The starting design was a 75-residue minibinder that lay against its target, a helix-turn-helix domain protein from a mine drainage metagenome, mainly through its first helix.

Target sequence: MAHKKKHALCYLRTHRRLWGLTQQDLAGLMGFQSAGHVSRIENGKRDPTIETALACEVLFGVSPSVMFPQAYDAVEERVMRDIHRLDGTLSDTSAVDLRKRELLSSAFARAITRPNAC

Starting design: DDEEEIKKYEIDRLKRLIEYADLALGVLRRIARSLNGKKGSDSKKAKDKKRAFKILRDLVKEKKEAFKKRLKELE

Predicted structure:
Amino acid sequence: MAHKKKHALCYLRTHRRLWGLTQQDLAGLMGFQSAGHVSRIENGKRDPTIETALACEVLFGVSPSVMFPQAYDAVEERVMRDIHRLDGTLSDTSAVDLRKRELLSSAFARAITRPNAC
Amino acid sequence: DDEEEIKKYEIDRLKRLIEYADLALGVLRRIARSLNGKKGSDSKKAKDKKRAFKILRDLVKEKKEAFKKRLKELE
């Protein structure tokens, strides 16, 4: 696990500013008690909760993977590693394991075709 | 600055995508072995599935080469 020098890349500030919202406006829309919470998320000092990421999609129409690409990448990397491990345990002669592999292959396909948010 | 940080992110992501492509090719190879060894592997449904996974494998190979080319351009 590498040492992190800087906060995670996210685009919440970009989308907030695009629509002219203050941090206080956004805090109210997201149910936060203060603009400071928004500021910490925008600066990468706090990870968004699943509720926050979904609220951003409701408000801005931007999926969590596009709004918070580094957070998404971290989850993706762990999942891909676990997919590799699971695949190593599966039988080539089992119909059930073939169906599992079909899912695993589609997960890889989604990962390699995901648009670059940058 | 922002441009350099974005470039670093893209380089790191390309390296991960190449790794995912290699892992995907392994899974797809095992799927192909499974489909070729099953009873009824000559049915229309089975042949359509084999074709779909071959198309996916070719796409993954093409994407992997594109990622490698882009990575060379950035590094």

Near the beginning of that helix, binder Tyr9 and Arg16 made polar contacts with target Asp73. In the middle, binder Tyr20, Leu23, Ala24 and Val27 gathered around target Phe108, and further along, binder Arg30 and Arg33 formed salt bridges with target Asp87 and Asp92. The second helix added contacts with target Glu102 and Ile112. All structures and effects described here were computed from models of the interface, not measured.

Variant 1 changed tyrosine 20 to histidine, arginine 30 to glutamate and phenylalanine 53 to tyrosine. Tyr20 had packed against target Glu76, Met80, Phe108 and Ala111, Arg30 had paired with target Asp87, and Phe53 had rested on target Glu102. The combination was predicted to be severely damaging, and no reliable binding pose emerged. A smaller, more polar ring at position 20 or a negative charge near target Asp87 could have been responsible, but the substitutions could not be separated.

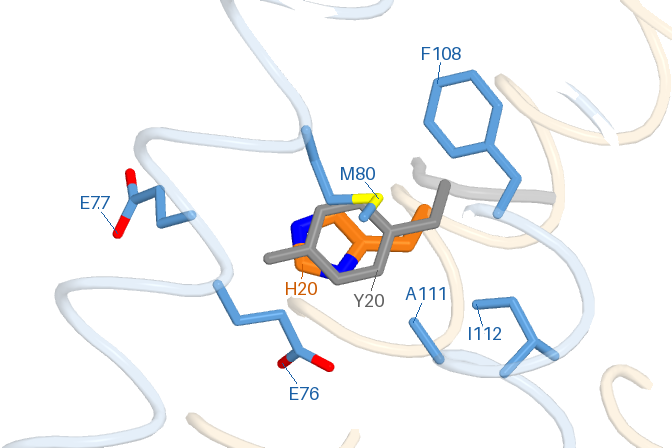
Tyrosine 20 to histidine near target Glu76, Met80 and Phe108, with the old side chain in gray, the new one in orange and target residues in blue. These views use one predicted model apiece and draw its polar contacts as dashes; the text goes by what most predictions agree on, which may be fewer bonds.

Variant 2 changed tyrosine 20 to lysine and alanine 24 to leucine, at positions that both touched target Phe108. Predicted binding was far weaker than that of the incumbent, still the starting design. The binder could not be placed with confidence. Lysine may have been a poor substitute for a ring on this largely nonpolar patch, and leucine may have crowded it.

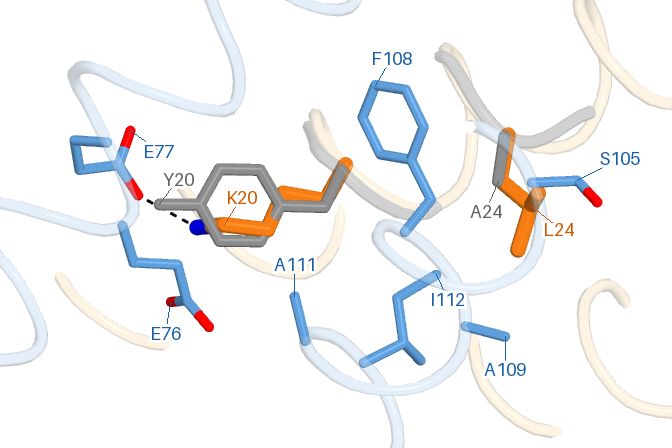
Tyrosine 20 to lysine and alanine 24 to leucine, with target Glu76, Phe108 and Ile112.

In variant 3, the substitution was glutamate 5 to tryptophan, at a site that only grazed target Lys6. It was predicted to be tolerated, with essentially no change, and was not retained. Trp5 lay against target His7 and Leu9, while binder Arg13 gained salt bridges to target Asp73 and Glu76 and binder Tyr9 lost its packing on Asp73. Extra bulk at this edge of the interface apparently offered little net benefit.

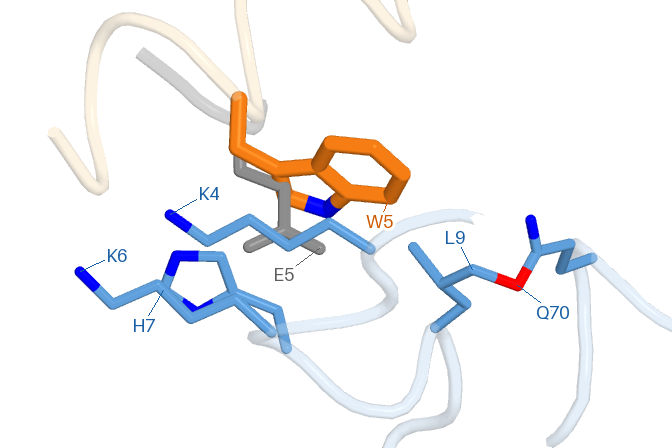
Glutamate 5 to tryptophan beside target Lys6, His7 and Leu9.

Variant 4 changed only tyrosine 20 to aspartate, replacing the ring that spanned target Glu76, Met80, Phe108 and Ala111. Predicted affinity was far lower, and no dependable pose was found. Aspartate probably covered too little nonpolar surface and brought a negative charge close to target Glu76. Loss of the large ring was a plausible common factor in all three variants altered at this position.

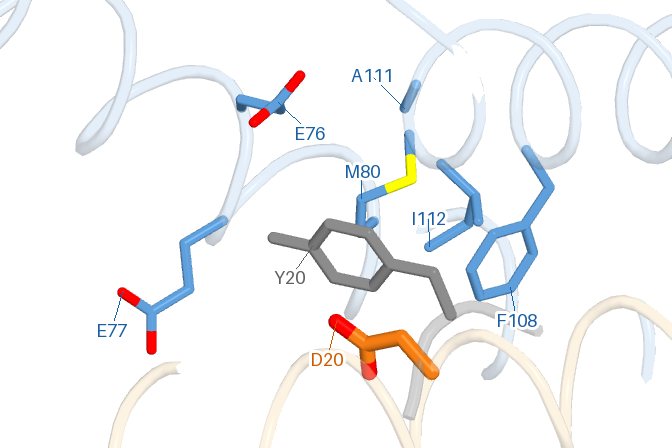
Tyrosine 20 to aspartate among target Glu76, Met80, Phe108 and Ala111.

Variant 5 changed valine 60 to isoleucine and phenylalanine 67 to valine, both second-helix residues that packed against target Ile112. It was predicted to bind more weakly. Ile60 kept its contact and binder Tyr20 also reached target Ile112, but Val67 no longer touched the target consistently. The shorter side chain at position 67 was the likelier cause, although it was not tested alone.

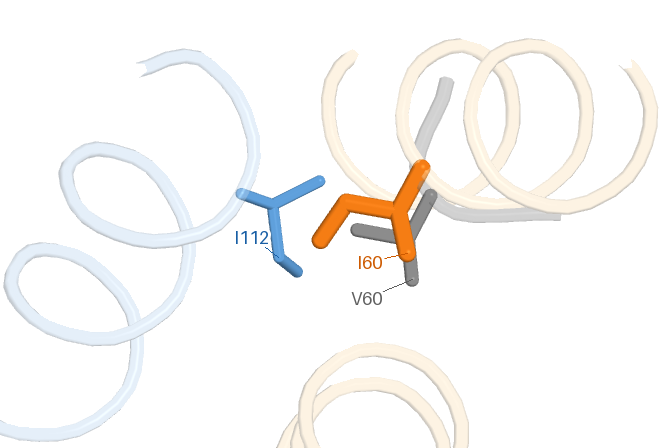
Valine 60 to isoleucine next to target Ile112.

Variant 6 paired glutamate 10 to lysine with phenylalanine 67 to isoleucine. Glu10 had brushed target Asn116, and Phe67 had leaned on target Ile112. Predicted affinity was lower than the incumbent's. Lys10 reached target Cys118, but Ile67 made only marginal contact with Ile112. Binder Arg13 also replaced Arg16 as the salt-bridge partner of target Asp73 and lost its hydrogen bond to the target Arg114 backbone. Reduced packing at position 67 may again have contributed.

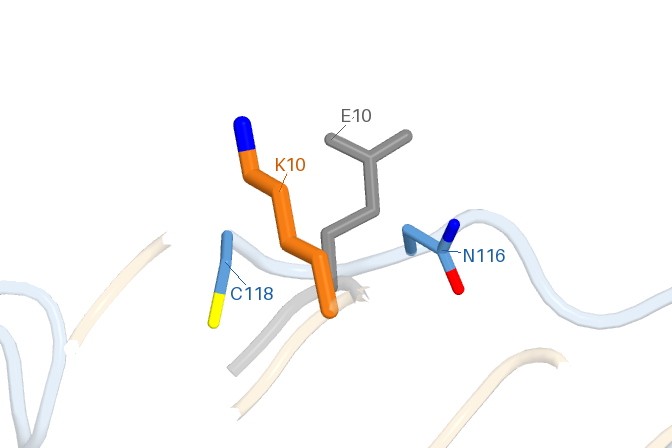
Glutamate 10 to lysine near target Asn116 and Cys118.

Variant 7 changed phenylalanine 53 to aspartate, where the ring had lain against target Glu102. This was predicted to be damaging. Asp53 made no stable contact with the target, and contacts shifted around distant binder Tyr9 and Arg13. The substitution probably gave up useful packing while setting one carboxylate near another.

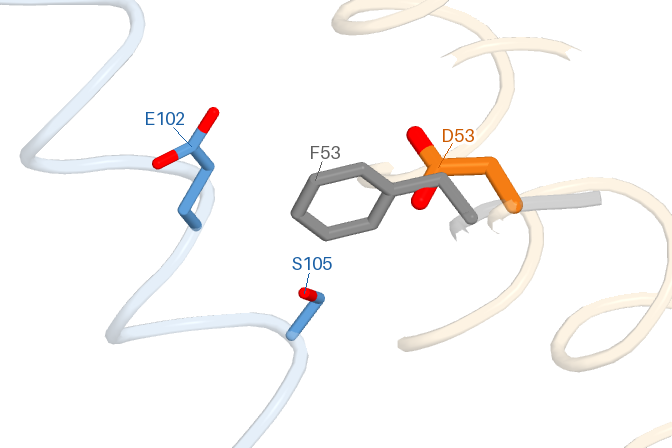
Phenylalanine 53 to aspartate near target Glu102 and Ser105.

Variant 8 changed phenylalanine 53 to histidine and phenylalanine 67 to tryptophan, the rings that contacted target Glu102 and Ile112, respectively. Predicted binding was weaker. Trp67 still packed against target Ile112, whereas His53 only skimmed target Glu102 and Ser105, and binder Val27 lost contact with Ser105. As with aspartate, thinner packing at position 53 was a possible explanation, though a cost from tryptophan could not be excluded.

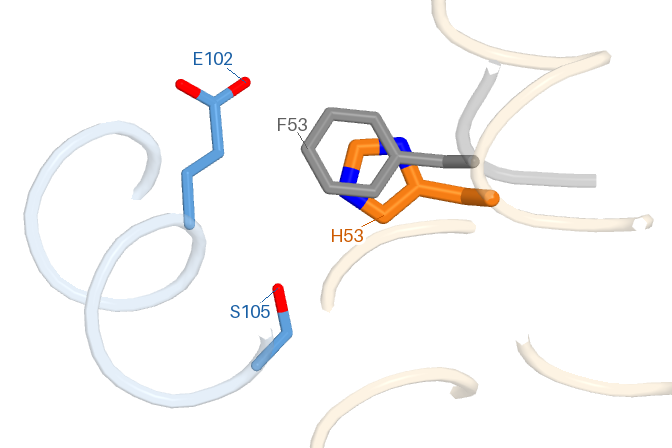
Phenylalanine 53 to histidine near target Glu102 and Ser105.

Variant 9 changed valine 27 to aspartate, in the midst of contacts with target Asp87, Arg101, Ser105 and Phe108. It was predicted to bind far more weakly and yielded no trustworthy pose. Enclosing a negative charge beside target Asp87 and Phe108 was probably costly, even with Arg101 nearby.

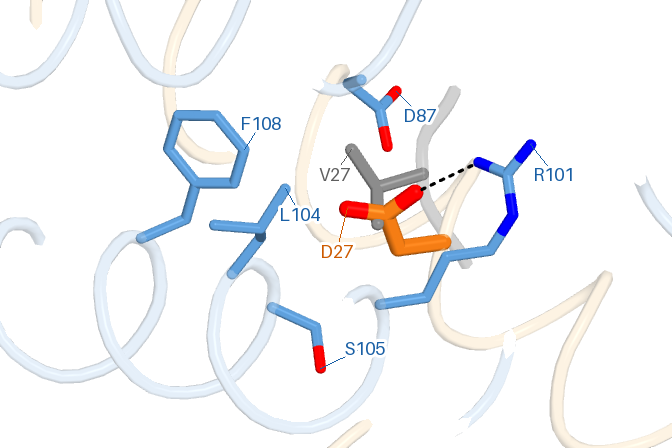
Valine 27 to aspartate among target Asp87, Arg101, Ser105 and Phe108.

Variant 10 combined arginine 30 to glycine with glycine 37 to leucine. Arg30 had formed a salt bridge with target Asp87 while lying against the like-charged target Arg101, and Gly37 had made no lasting contact. The pair was predicted to be advantageous, and this variant became the incumbent. Gly30 only lightly touched the target, while Leu37 and binder Arg33 packed against target Asp92. Relief of repulsion from Arg101, the added packing, or both may have outweighed the lost salt bridge, although Arg33 now lay near Arg101 itself.

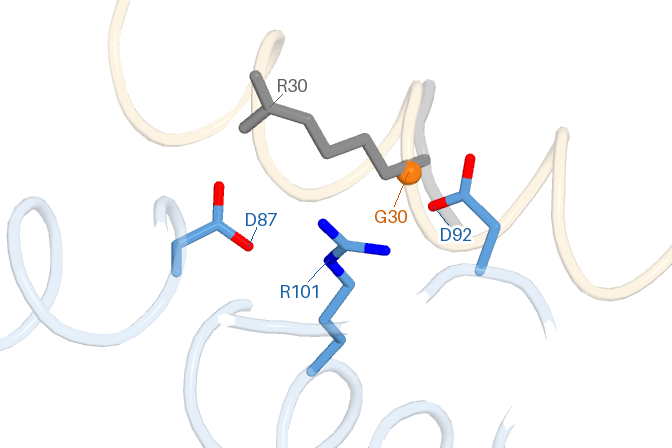
Arginine 30 to glycine with target Asp87, Asp92 and Arg101.

Variant 11 changed leucine 23 to tryptophan, at a position touching target His84 and Phe108. Predicted affinity was higher, and the substitution was carried forward into a new incumbent. Trp23 kept those contacts and extended to target Met80 and Arg81, suggesting that the broad indole ring covered surface that leucine had left open. Elsewhere, binder Arg13 gained a salt bridge to target Glu76, and binder Arg16 lost its bridge to target Asp73.

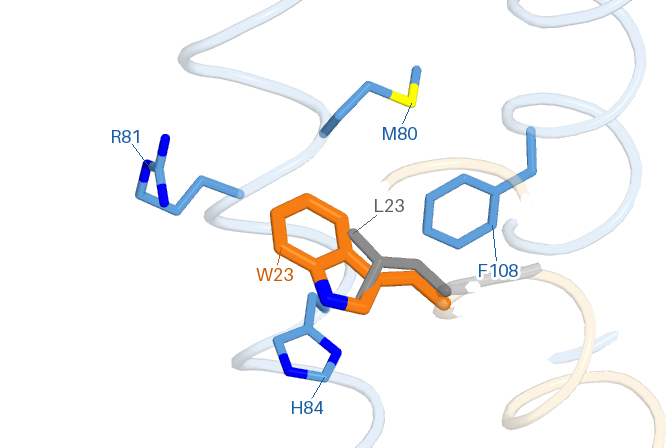
Leucine 23 to tryptophan among target Met80, Arg81, His84 and Phe108.

Variant 12 changed tyrosine 9 to proline and glutamate 10 to arginine. Tyr9 had packed against target Gln70 and hydrogen-bonded to target Asp73, while Glu10 now touched target Cys118. Predicted binding was far weaker, with no well-defined pose. Proline could not reproduce the tyrosine's hydrogen bond and may have distorted the helix, but the arginine's share of the effect remained unknown.

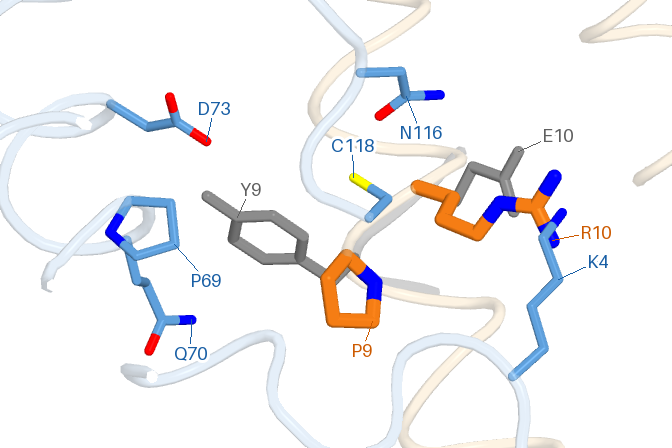
Tyrosine 9 to proline and glutamate 10 to arginine, laid onto the earlier design's pose near target Gln70, Asp73 and Cys118.

Variant 13 changed arginine 13 to leucine. In the incumbent, this arginine formed salt bridges with target Asp73 and Glu76, touched target Cys118 and lay near target Arg114. The substitution was predicted to be severely damaging, leaving the binder's placement uncertain. Leucine could offer the acidic residues neither charge nor hydrogen bonds, which probably explained the loss.

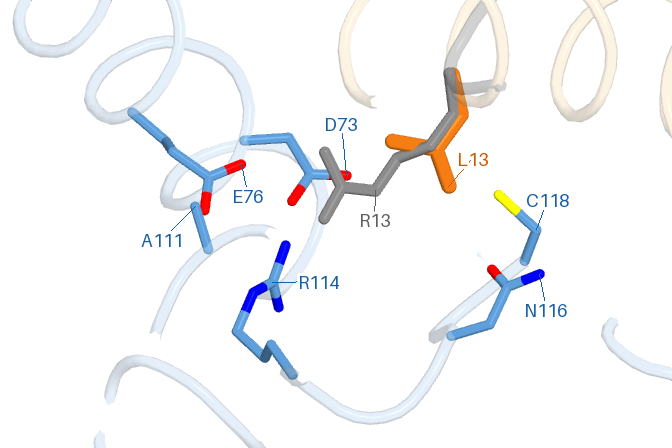
Arginine 13 to leucine, laid onto the earlier design's pose near target Asp73, Glu76 and Arg114.

Variant 14 changed arginine 13 to glutamine and leucine 17 to methionine, replacing the partner of target Asp73 and Glu76 and a residue at the fringe of target Ala111 and Ile112. Predicted affinity was far lower. Gln13 hydrogen-bonded to the target Asn116 backbone and touched Cys118, and Met17 packed against target Ile112, but the salt bridges were gone. Together with the leucine result, this suggested that position 13 needed positive charge and that polarity alone was insufficient.

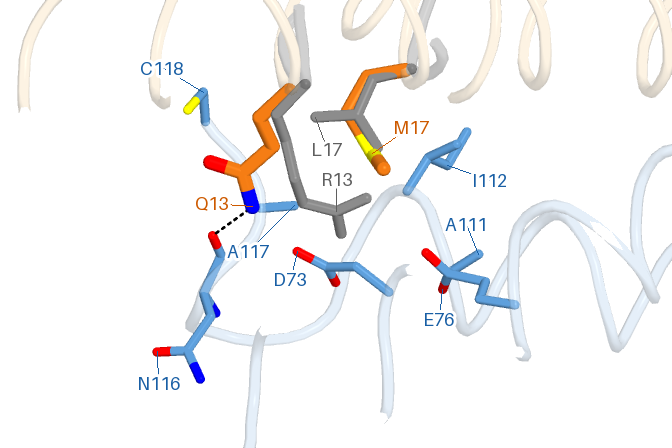
Arginine 13 to glutamine and leucine 17 to methionine, with target Asp73, Glu76, Ile112 and Asn116.

Variant 15 changed lysine 49 to arginine and valine 60 to threonine. Lys49 had formed a salt bridge with target Glu102, and Val60 had touched target Ile112. Both together were predicted to be tolerated, with little net effect, so the incumbent stood. Each new residue kept its predecessor's contact, probably because arginine preserved the charge and threonine the branched shape.

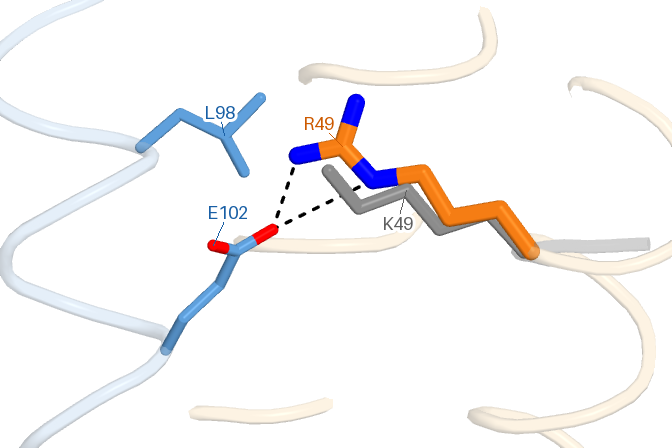
Lysine 49 to arginine near target Leu98 and Glu102.

Variant 16 changed alanine 24 to glycine, valine 27 to asparagine and valine 60 to threonine. Ala24 had touched target Phe108, Val27 had sat among target Asp87, Arg101, Ser105 and Phe108, and Val60 had contacted target Ile112. This variant was predicted to bind more tightly and became the incumbent. Asn27 hydrogen-bonded to target Asp87, Ser105 and the Arg101 backbone while still packing against Phe108. Gly24 made little contact, Thr60 stayed on Ile112, and binder Gly30 and Ser34 gained hydrogen bonds to target Arg101. Unlike aspartate, the neutral amide could donate hydrogen bonds without repelling Asp87, making it a plausible but unisolated source of the gain.

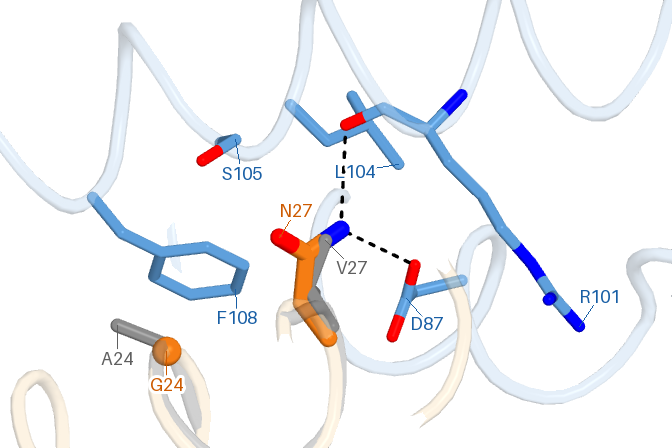
Valine 27 to asparagine and alanine 24 to glycine, with target Asp87, Arg101, Ser105 and Phe108.

Variant 17 changed glutamate 10 to serine, at a position that by then had no consistent target contact. Predicted binding was about the same, and the substitution was not adopted. Ser10 likewise stayed clear of the target, consistent with a peripheral role. Binder Tyr9 shifted from target Gln70 and Asp73 toward Arg114 and Asn116, and binder Arg13 lost its bridge to Asp73, without an evident net cost.

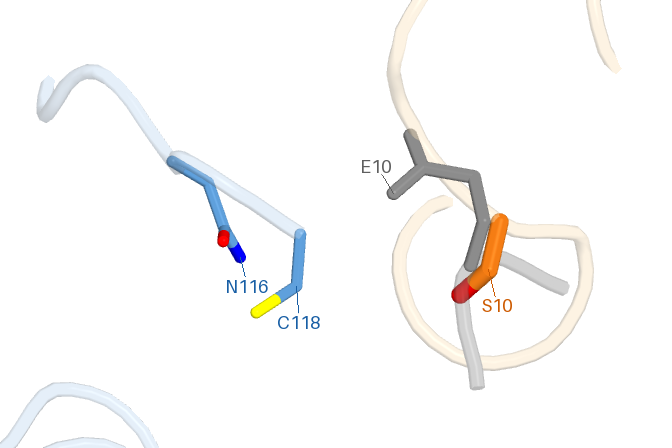
Glutamate 10 to serine near target Asn116 and Cys118.

The best design overall was variant 16, which had a confidently modelled interface and was predicted to bind far more tightly than the starting design. It carried leucine 23 to tryptophan, alanine 24 to glycine, valine 27 to asparagine, arginine 30 to glycine, glycine 37 to leucine and valine 60 to threonine.

Final design: DDEEEIKKYEIDRLKRLIEYADWGLGNLRGIARSLNLKKGSDSKKAKDKKRAFKILRDLTKEKKEAFKKRLKELE

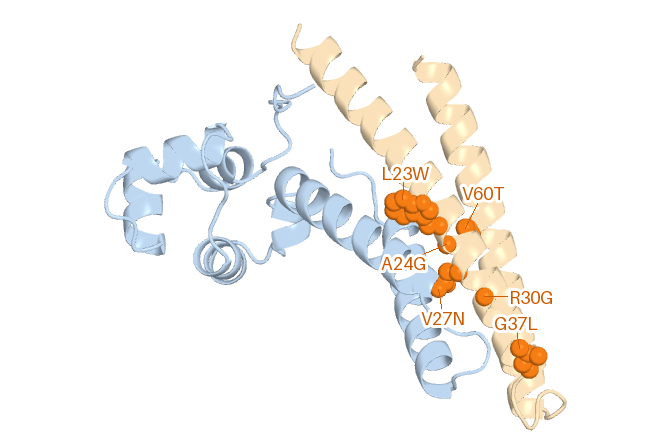
The final complex, with the target in pale blue, the binder in pale orange and side chains that differ from the start as orange spheres.

For this target, the predictions favored a first helix presenting arginine at position 13 to target Asp73 and Glu76, with large aromatic residues, Tyr20 and Trp23, over the patch around target Met80, His84 and Phe108. They also favored a neutral hydrogen-bonding residue at position 27, facing target Asp87 and Ser105, together with glycine at 30 near target Arg101 and leucine at 37 against target Asp92, although these were gained only in combinations. On the second helix, the preferred designs kept a positive residue at 49 and phenylalanine at 53 against target Glu102, with valine or threonine at 60 and phenylalanine at 67 against target Ile112. Position 5 accepted tryptophan and position 10 serine with little predicted effect. The predictions argued most clearly against removing the charge at 13 and placing aspartate at 20, 27 or 53, and more tentatively against proline at 9 or a smaller side chain at 67.